Redesigning a minibinder for thioredoxin

The starting design is a 68-residue minibinder that lays two helices against a mostly helical surface of its target, a thioredoxin from Paenibacillaceae.

Target sequence: MLQEWKKEENDFVALYFYTPLCGTCKVGERMLEVVQVALPEVKIYKVNINLHVEWAHEWKIESVPCLVVVKGGKVVEKRYAMQSVGHLYELLKEKLG

Starting design: DKEEEIEEYIKQFKDDIKFFKRIIKEYKEEMKEGDEDDEELKERYKRLIKVMIELNEDYIEIIKEKLN

Modelled complex:
Amino acid sequence: MLQEWKKEENDFVALYFYTPLCGTCKVGERMLEVVQVALPEVKIYKVNINLHVEWAHEWKIESVPCLVVVKGGKVVEKRYAMQSVGHLYELLKEKLG
Amino acid sequence: DKEEEIEEYIKQFKDDIKFFKRIIKEYKEEMKEGDEDDEELKERYKRLIKVMIELNEDYIEIIKEKLN
């Protein structure tokens, strides 16, 4: 299970925005759980957008699910299509550097 | 429409299986090249297999629901 993000200082973090009523969000979360285990150096958290409207506004999250990658305090990736575990793995590995 | 959704999940499932096979092979190679007593690597490998199985079960359940 992905942990909820508490907005701690992270130089590199992946944030998965979701709502409890989003049917497709659960599969995407499970995909990211696999990625988290396969790539433990990347911190992946989930964010309930209903509880954190200020964060959704800050990064202009328009729908869920949404994956936002923050590196050095800046958004370097924002995507709404999860596609596959392999795509997510390669994306995060590439952004990590 | 429902048939298209099912085909998309099947494609996603197949893509993930290919990735799972690759990552498991890479983990097995890491275990052979590293210290065989590396308990942290062993636990990550076990957890990786577990979460991969859970995702596959989710795909199967979703496809079953859409077929009904």

The binder's first helix sits on the target stretch from Gln83 to Glu90. Its second helix covers a hydrophobic strip of target Met31, Val34, Val37 and Ala38, bordered by the charged Arg30 and Glu33. Mutations are always in the binder, and each step is made on the running best. All structures are computed, and each change in binding reflects how a structure prediction model rates the interface, with nothing measured.

Step 1. Binder Val51 rests on target Val34 and Val37. What does V51R do?

Prediction: Computed binding goes down. The arginine forms a salt bridge with target Glu33 and still meets Val34, but it leaves Val37, and binder Leu55 loses its own contact with Val34. Here the charge pair may not repay the lost packing.

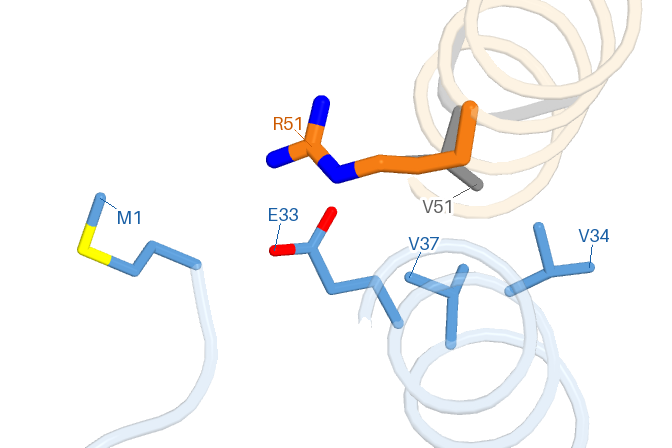
V51R, with the old side chain gray, the new one orange, and target residues including Glu33, Val34 and Val37 blue. Here and below, any dashes link polar atoms that lie close in one sampled model; only those that persist from model to model count as bonds in the text.

Step 2. Binder Phe19 lies against target Val85, Gly86 and Tyr89. How does F19H fare?

Prediction: It is very damaging to computed binding, and the binder cannot be placed reliably. Glycine has no side chain, so it probably leaves room for a flat, nonpolar ring, a role the smaller, more polar histidine fills poorly.

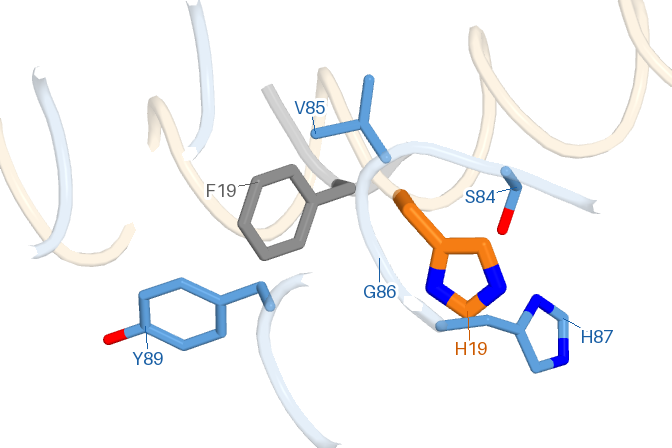
F19H beside target Val85, Gly86 and Tyr89.

Step 3. F19Y adds a hydroxyl to that same ring, while Y27W changes a binder residue with no lasting target contact. What follows?

Prediction: Computed binding falls steeply, leaving no dependable pose. The hydroxyl may be hard to accommodate at a nonpolar site, though Y27W could also contribute.

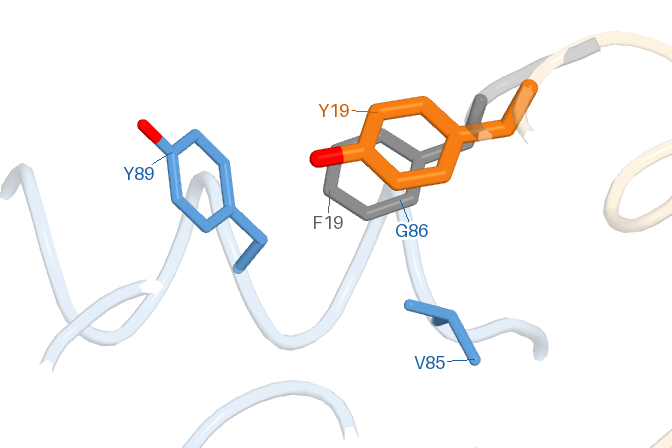
F19Y beside target Val85, Gly86 and Tyr89.

Step 4. Binder Asp58 leans on target Arg30 and forms a salt bridge with it. What happens with D58T?

Prediction: Computed binding goes up, and D58T enters the running best. Threonine gives up the salt bridge but packs against target Lys26, Val27 and Arg30. Its methyl group probably suits the valine and the hydrocarbon stems of the two charged residues.

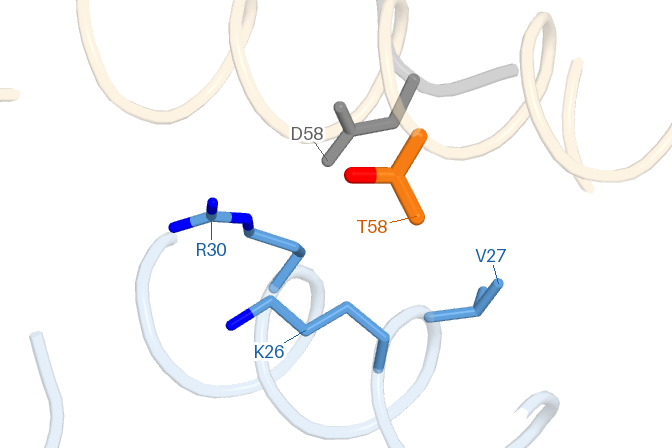
D58T with target Lys26, Val27 and Arg30.

Step 5. Binder Tyr9 now touches target Val27, while binder Arg44 meets target Pro40 and hydrogen-bonds to the backbone of Val37 and Ala38. What do Y9F and R44I do together?

Prediction: The pair lowers computed binding. Binder Phe9 only grazes target Thr24, and binder Ile44 only brushes target Val37. An isoleucine side chain cannot replace arginine's hydrogen bonds, a plausible cost, although both positions lose contacts.

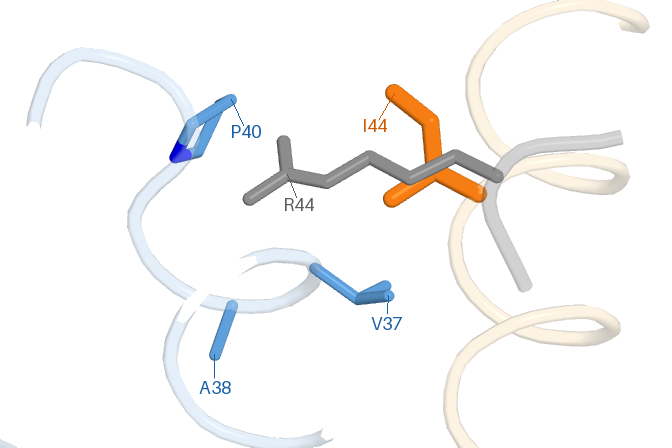
R44I near target Val37, Ala38 and Pro40.

Step 6. F19M replaces the ring over target Val85, Gly86 and Tyr89, and L48R replaces a leucine on target Val37. How does the design respond?

Prediction: Computed binding drops sharply, and the arrangement of the complex becomes uncertain. Losing the ring or bringing a charge onto the hydrophobic strip could each be responsible.

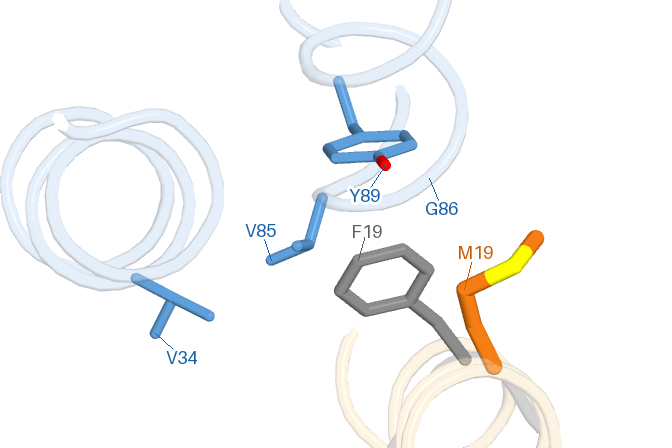
F19M with target Val34, Val85, Gly86 and Tyr89.

Step 7. Binder Phe20 contacts target Val34, and binder Leu48 contacts target Val37. What comes of F20I with L48V?

Prediction: The combination is predicted to be highly damaging, with no trustworthy pose. Both side chains remain hydrophobic but shrink, so reach may matter at one or both positions.

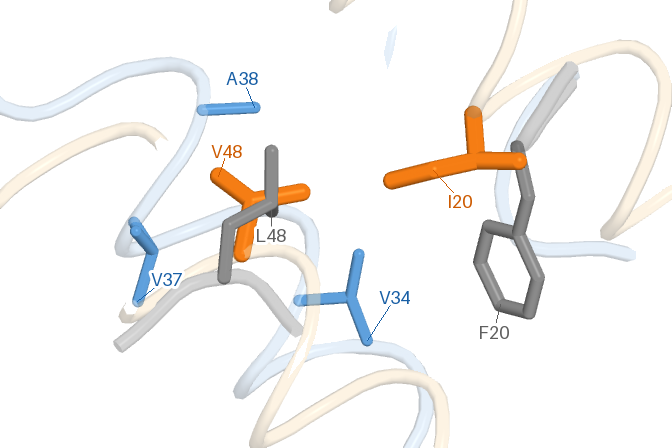
L48V and F20I by target Val34, Val37 and Ala38.

Step 8. Binder Glu54 pairs with target Arg30 near the like-charged Glu33, and binder Leu55 nestles among target Arg30, Met31 and Val34. What is the effect of E54R with L55E?

Prediction: Computed binding goes far down, and no clear placement emerges. An arginine could repel target Arg30, and a glutamate could be costly to bury, but this step cannot separate the two.

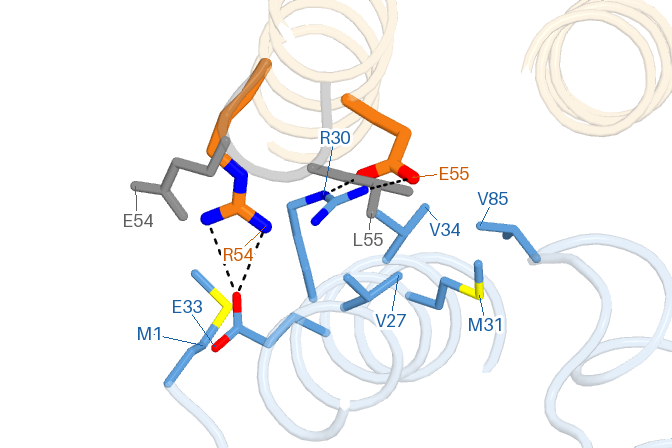
L55E and E54R with target Arg30, Met31, Glu33 and Val34.

Step 9. What does L48D do alone, replacing the leucine on target Val37?

Prediction: It is predicted to be severely damaging, and the pose is again unreliable. Short, charged aspartate is probably a poor cover for this nonpolar patch.

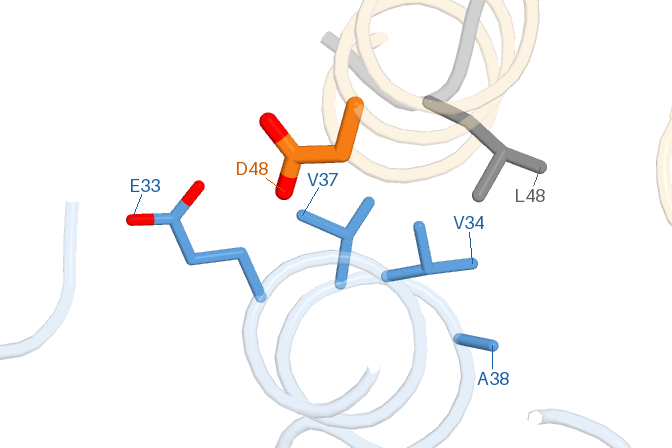
L48D, laid onto the earlier design's pose, with target Glu33, Val34, Val37 and Ala38.

Step 10. L55Y puts a ring where leucine meets target Arg30, Met31 and Val34. How does it compare?

Prediction: The mutation is tolerated, with computed binding about level, and the running best keeps leucine. Tyrosine holds target Arg30 and Met31 and trades Val34 for Val85. Elsewhere, binder Gln12 gains a hydrogen bond to the backbone of target Gln83, while binder Tyr59 leaves target Val27. The site seems to have room for a larger, mostly nonpolar side chain.

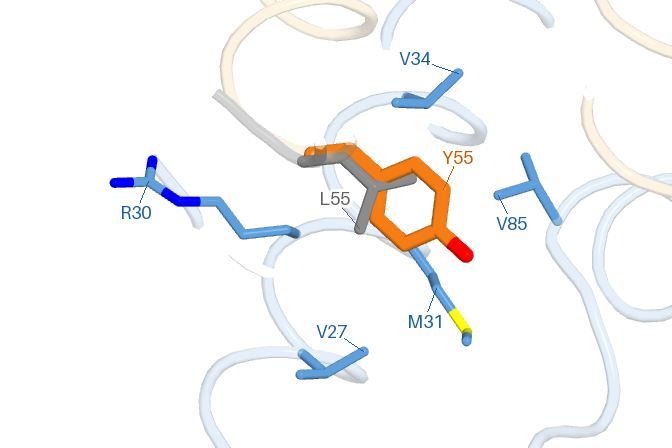
L55Y among target Arg30, Met31, Val34 and Val85.

Step 11. Binder Val51 now touches target Glu33, Val34 and Val37. What does the extra carbon of V51I bring?

Prediction: Computed binding goes down a long way. Isoleucine touches the same residues, while binder Glu54 loses its packing against target Arg30 and binder Thr58 leaves target Val27. The helix may shift a little, but the contacts do not explain so large a loss.

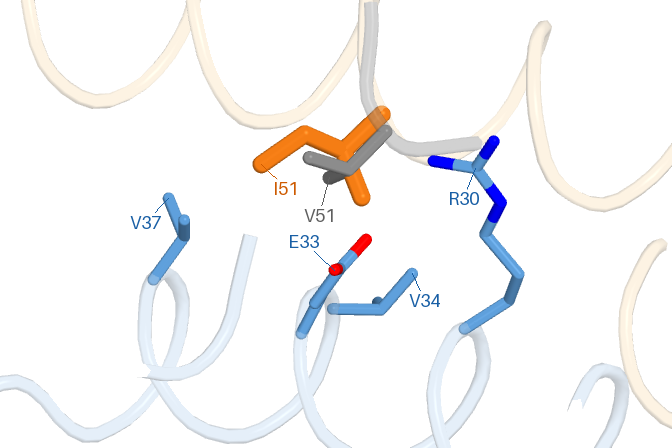
V51I with target Arg30, Glu33, Val34 and Val37.

Step 12. Neither Phe13 nor Ile23 of the binder touches the target consistently. What happens with F13W and I23F?

Prediction: The pair is predicted to be advantageous, and both join the running best. Binder Phe23 reaches target Ala38 and Tyr89, while binder Trp13 finds no regular partner on the target. The added packing may help, but so might an indirect effect of the tryptophan.

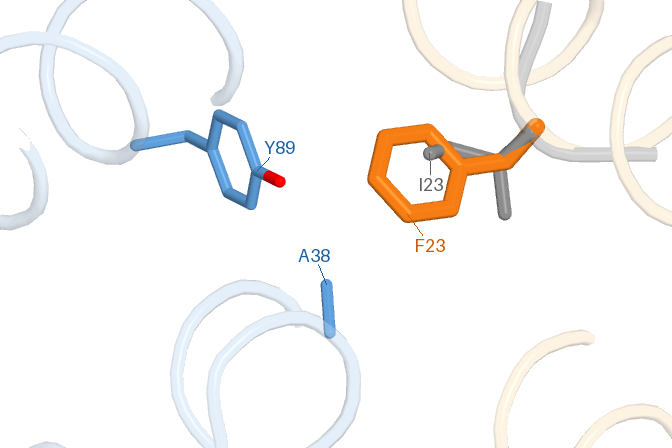
I23F with target Ala38 and Tyr89.

Step 13. Binder Asp16 sits against target Ser84 and Val85, hydrogen-bonding to the valine's backbone. What if D16S is combined with F23I, which removes the ring on target Ala38 and Tyr89?

Prediction: Computed binding goes up, so the running best now carries F13W, D16S and D58T. Binder Ser16 and Ile23 only skim target Val85 and Tyr89 respectively, but binder Leu55 gains target Val85 and binder Val51 regains target Glu33. The smaller residues may let the helices settle differently. The phenylalanine at binder position 23 appears dispensable.

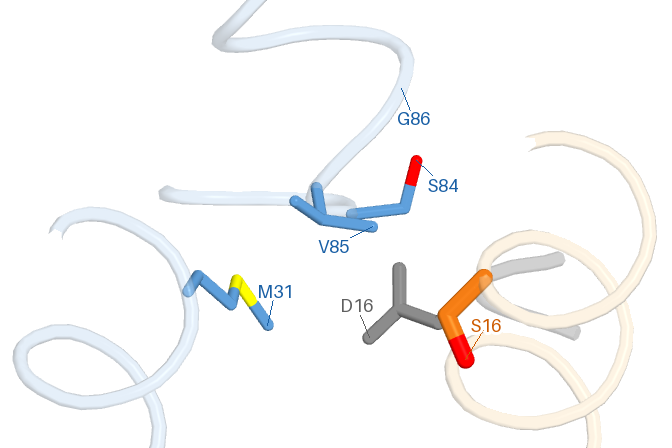
D16S near target Met31, Ser84, Val85 and Gly86.

Step 14. With binder Val51 on target Glu33, Val34 and Val37, what does V51R do in this background?

Prediction: Computed binding is essentially unchanged, and valine stays. Arginine lies along target Glu33 and Val34 without a salt bridge, and binder Leu48 picks up target Val34. That compensation may explain the difference from step 1: a mutation's effect depends on its surroundings.

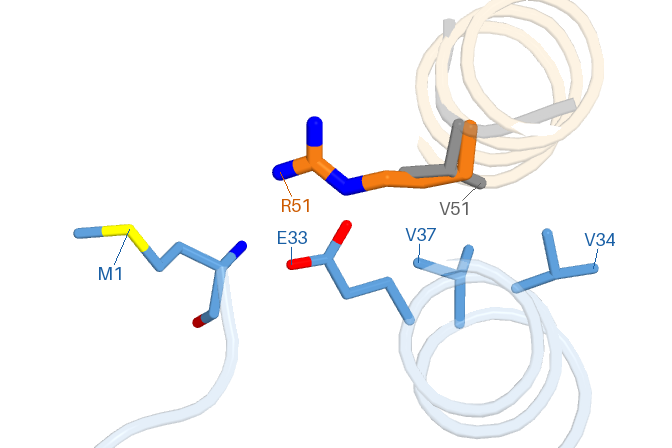
V51R beside target Glu33, Val34 and Val37.

Step 15. Binder Phe20 now lightly touches target Val34 and Val85, and binder Arg22 forms a salt bridge with target Glu90. How do F20W and R22S fare?

Prediction: Together they send computed binding down. Tryptophan makes only glancing contact with target Val34, and serine has no steady hold on the target. The lost salt bridge is a likely cause, though it is not tested alone.

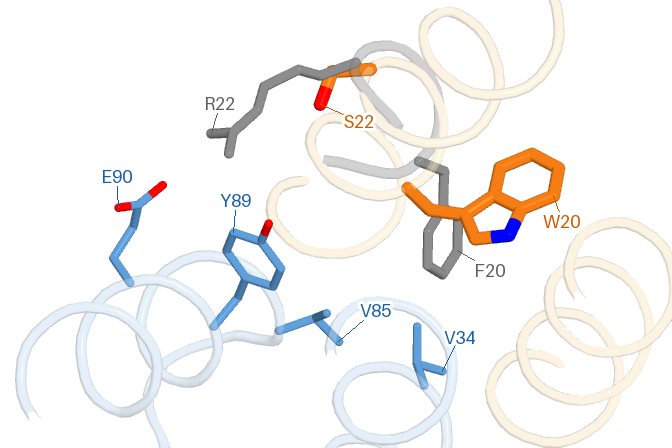
F20W and R22S with target Val34, Val85, Tyr89 and Glu90.

Step 16. Binder Gln12 rests against target Gln83, and binder Ile62 against target Val27. What results from Q12N with I62F?

Prediction: The pair is predicted to be damaging. Both keep their partners, asparagine adds a hydrogen bond to the backbone of target Gln83, and phenylalanine adds target Thr24. However, binder Val51 loses target Glu33 and binder Leu55 loses target Val85. Gains at the edge may come at the expense of the centre.

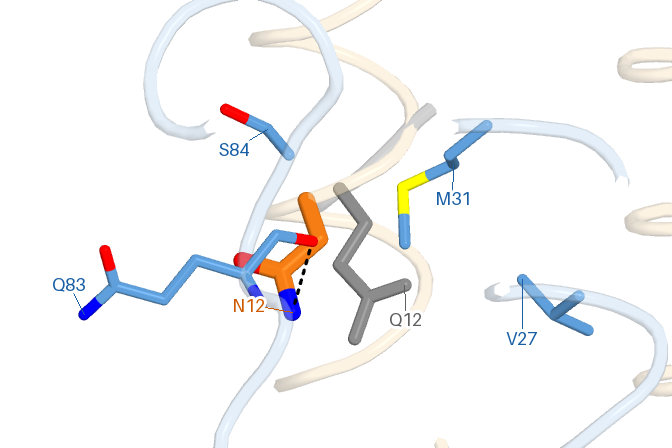
Q12N with target Val27, Met31, Gln83 and Ser84.

Step 17. Binder Val51 contacts target Glu33, Val34 and Val37, and binder Tyr59 contacts target Val27. What does V51R do alongside Y59R?

Prediction: Computed binding goes down heavily, and the binder adopts a different pose. Binder Arg51 forms a salt bridge with target Glu62, and binder Arg59 hydrogen-bonds to the backbone of target Leu21. Since V51R alone is tolerated in this background, Y59R or the combination probably upsets the original fit.

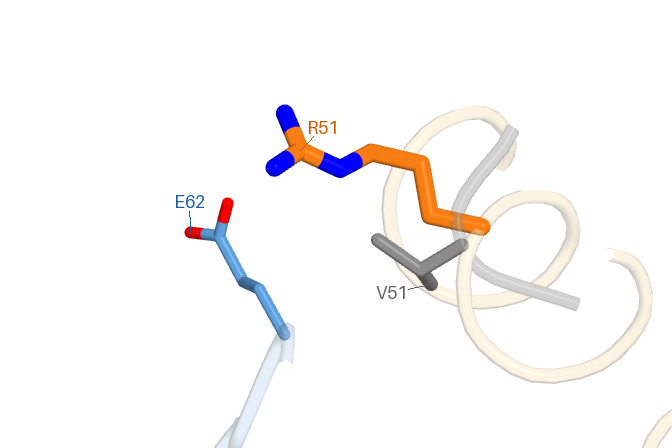
V51R with target Glu62, the old binder laid onto the new pose.

The best design overall comes from step 13. It carries F13W, D16S and D58T, its interface is modelled with confidence, and its computed binding is far above that of the start.

Final design: DKEEEIEEYIKQWKDSIKFFKRIIKEYKEEMKEGDEDDEELKERYKRLIKVMIELNETYIEIIKEKLN

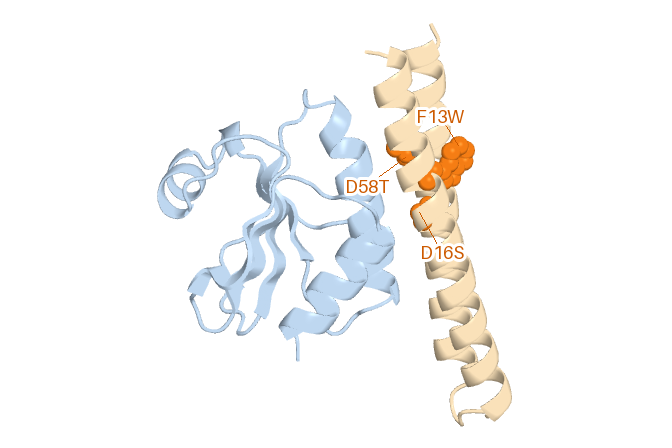
The final complex, target pale blue and binder pale orange, with side chains that differ from the start as orange spheres.

Against this target, the predictions favor a closely fitted nonpolar centre. On the binder's first helix, that means phenylalanine at position 19, over target Val85, Gly86 and Tyr89. On its second, it means leucine at 48, valine at 51, and leucine or tyrosine at 55, covering the target strip from Met31 to Ala38. Threonine is preferred to aspartate at 58, where it joins binder Tyr59 and Ile62 around target Val27.

At the rim, the favored design keeps binder Arg22 paired with target Glu90, binder Glu54 with target Arg30, and binder Arg44 with the backbone of target Val37. Support for these, and for binder Trp13 and Ser16, comes only from combined mutations. The predictions argue against more polar rings at binder position 19, charge at 48, isoleucine at 51 and probably arginine at 59, and against trading central packing for a new salt bridge or hydrogen bond.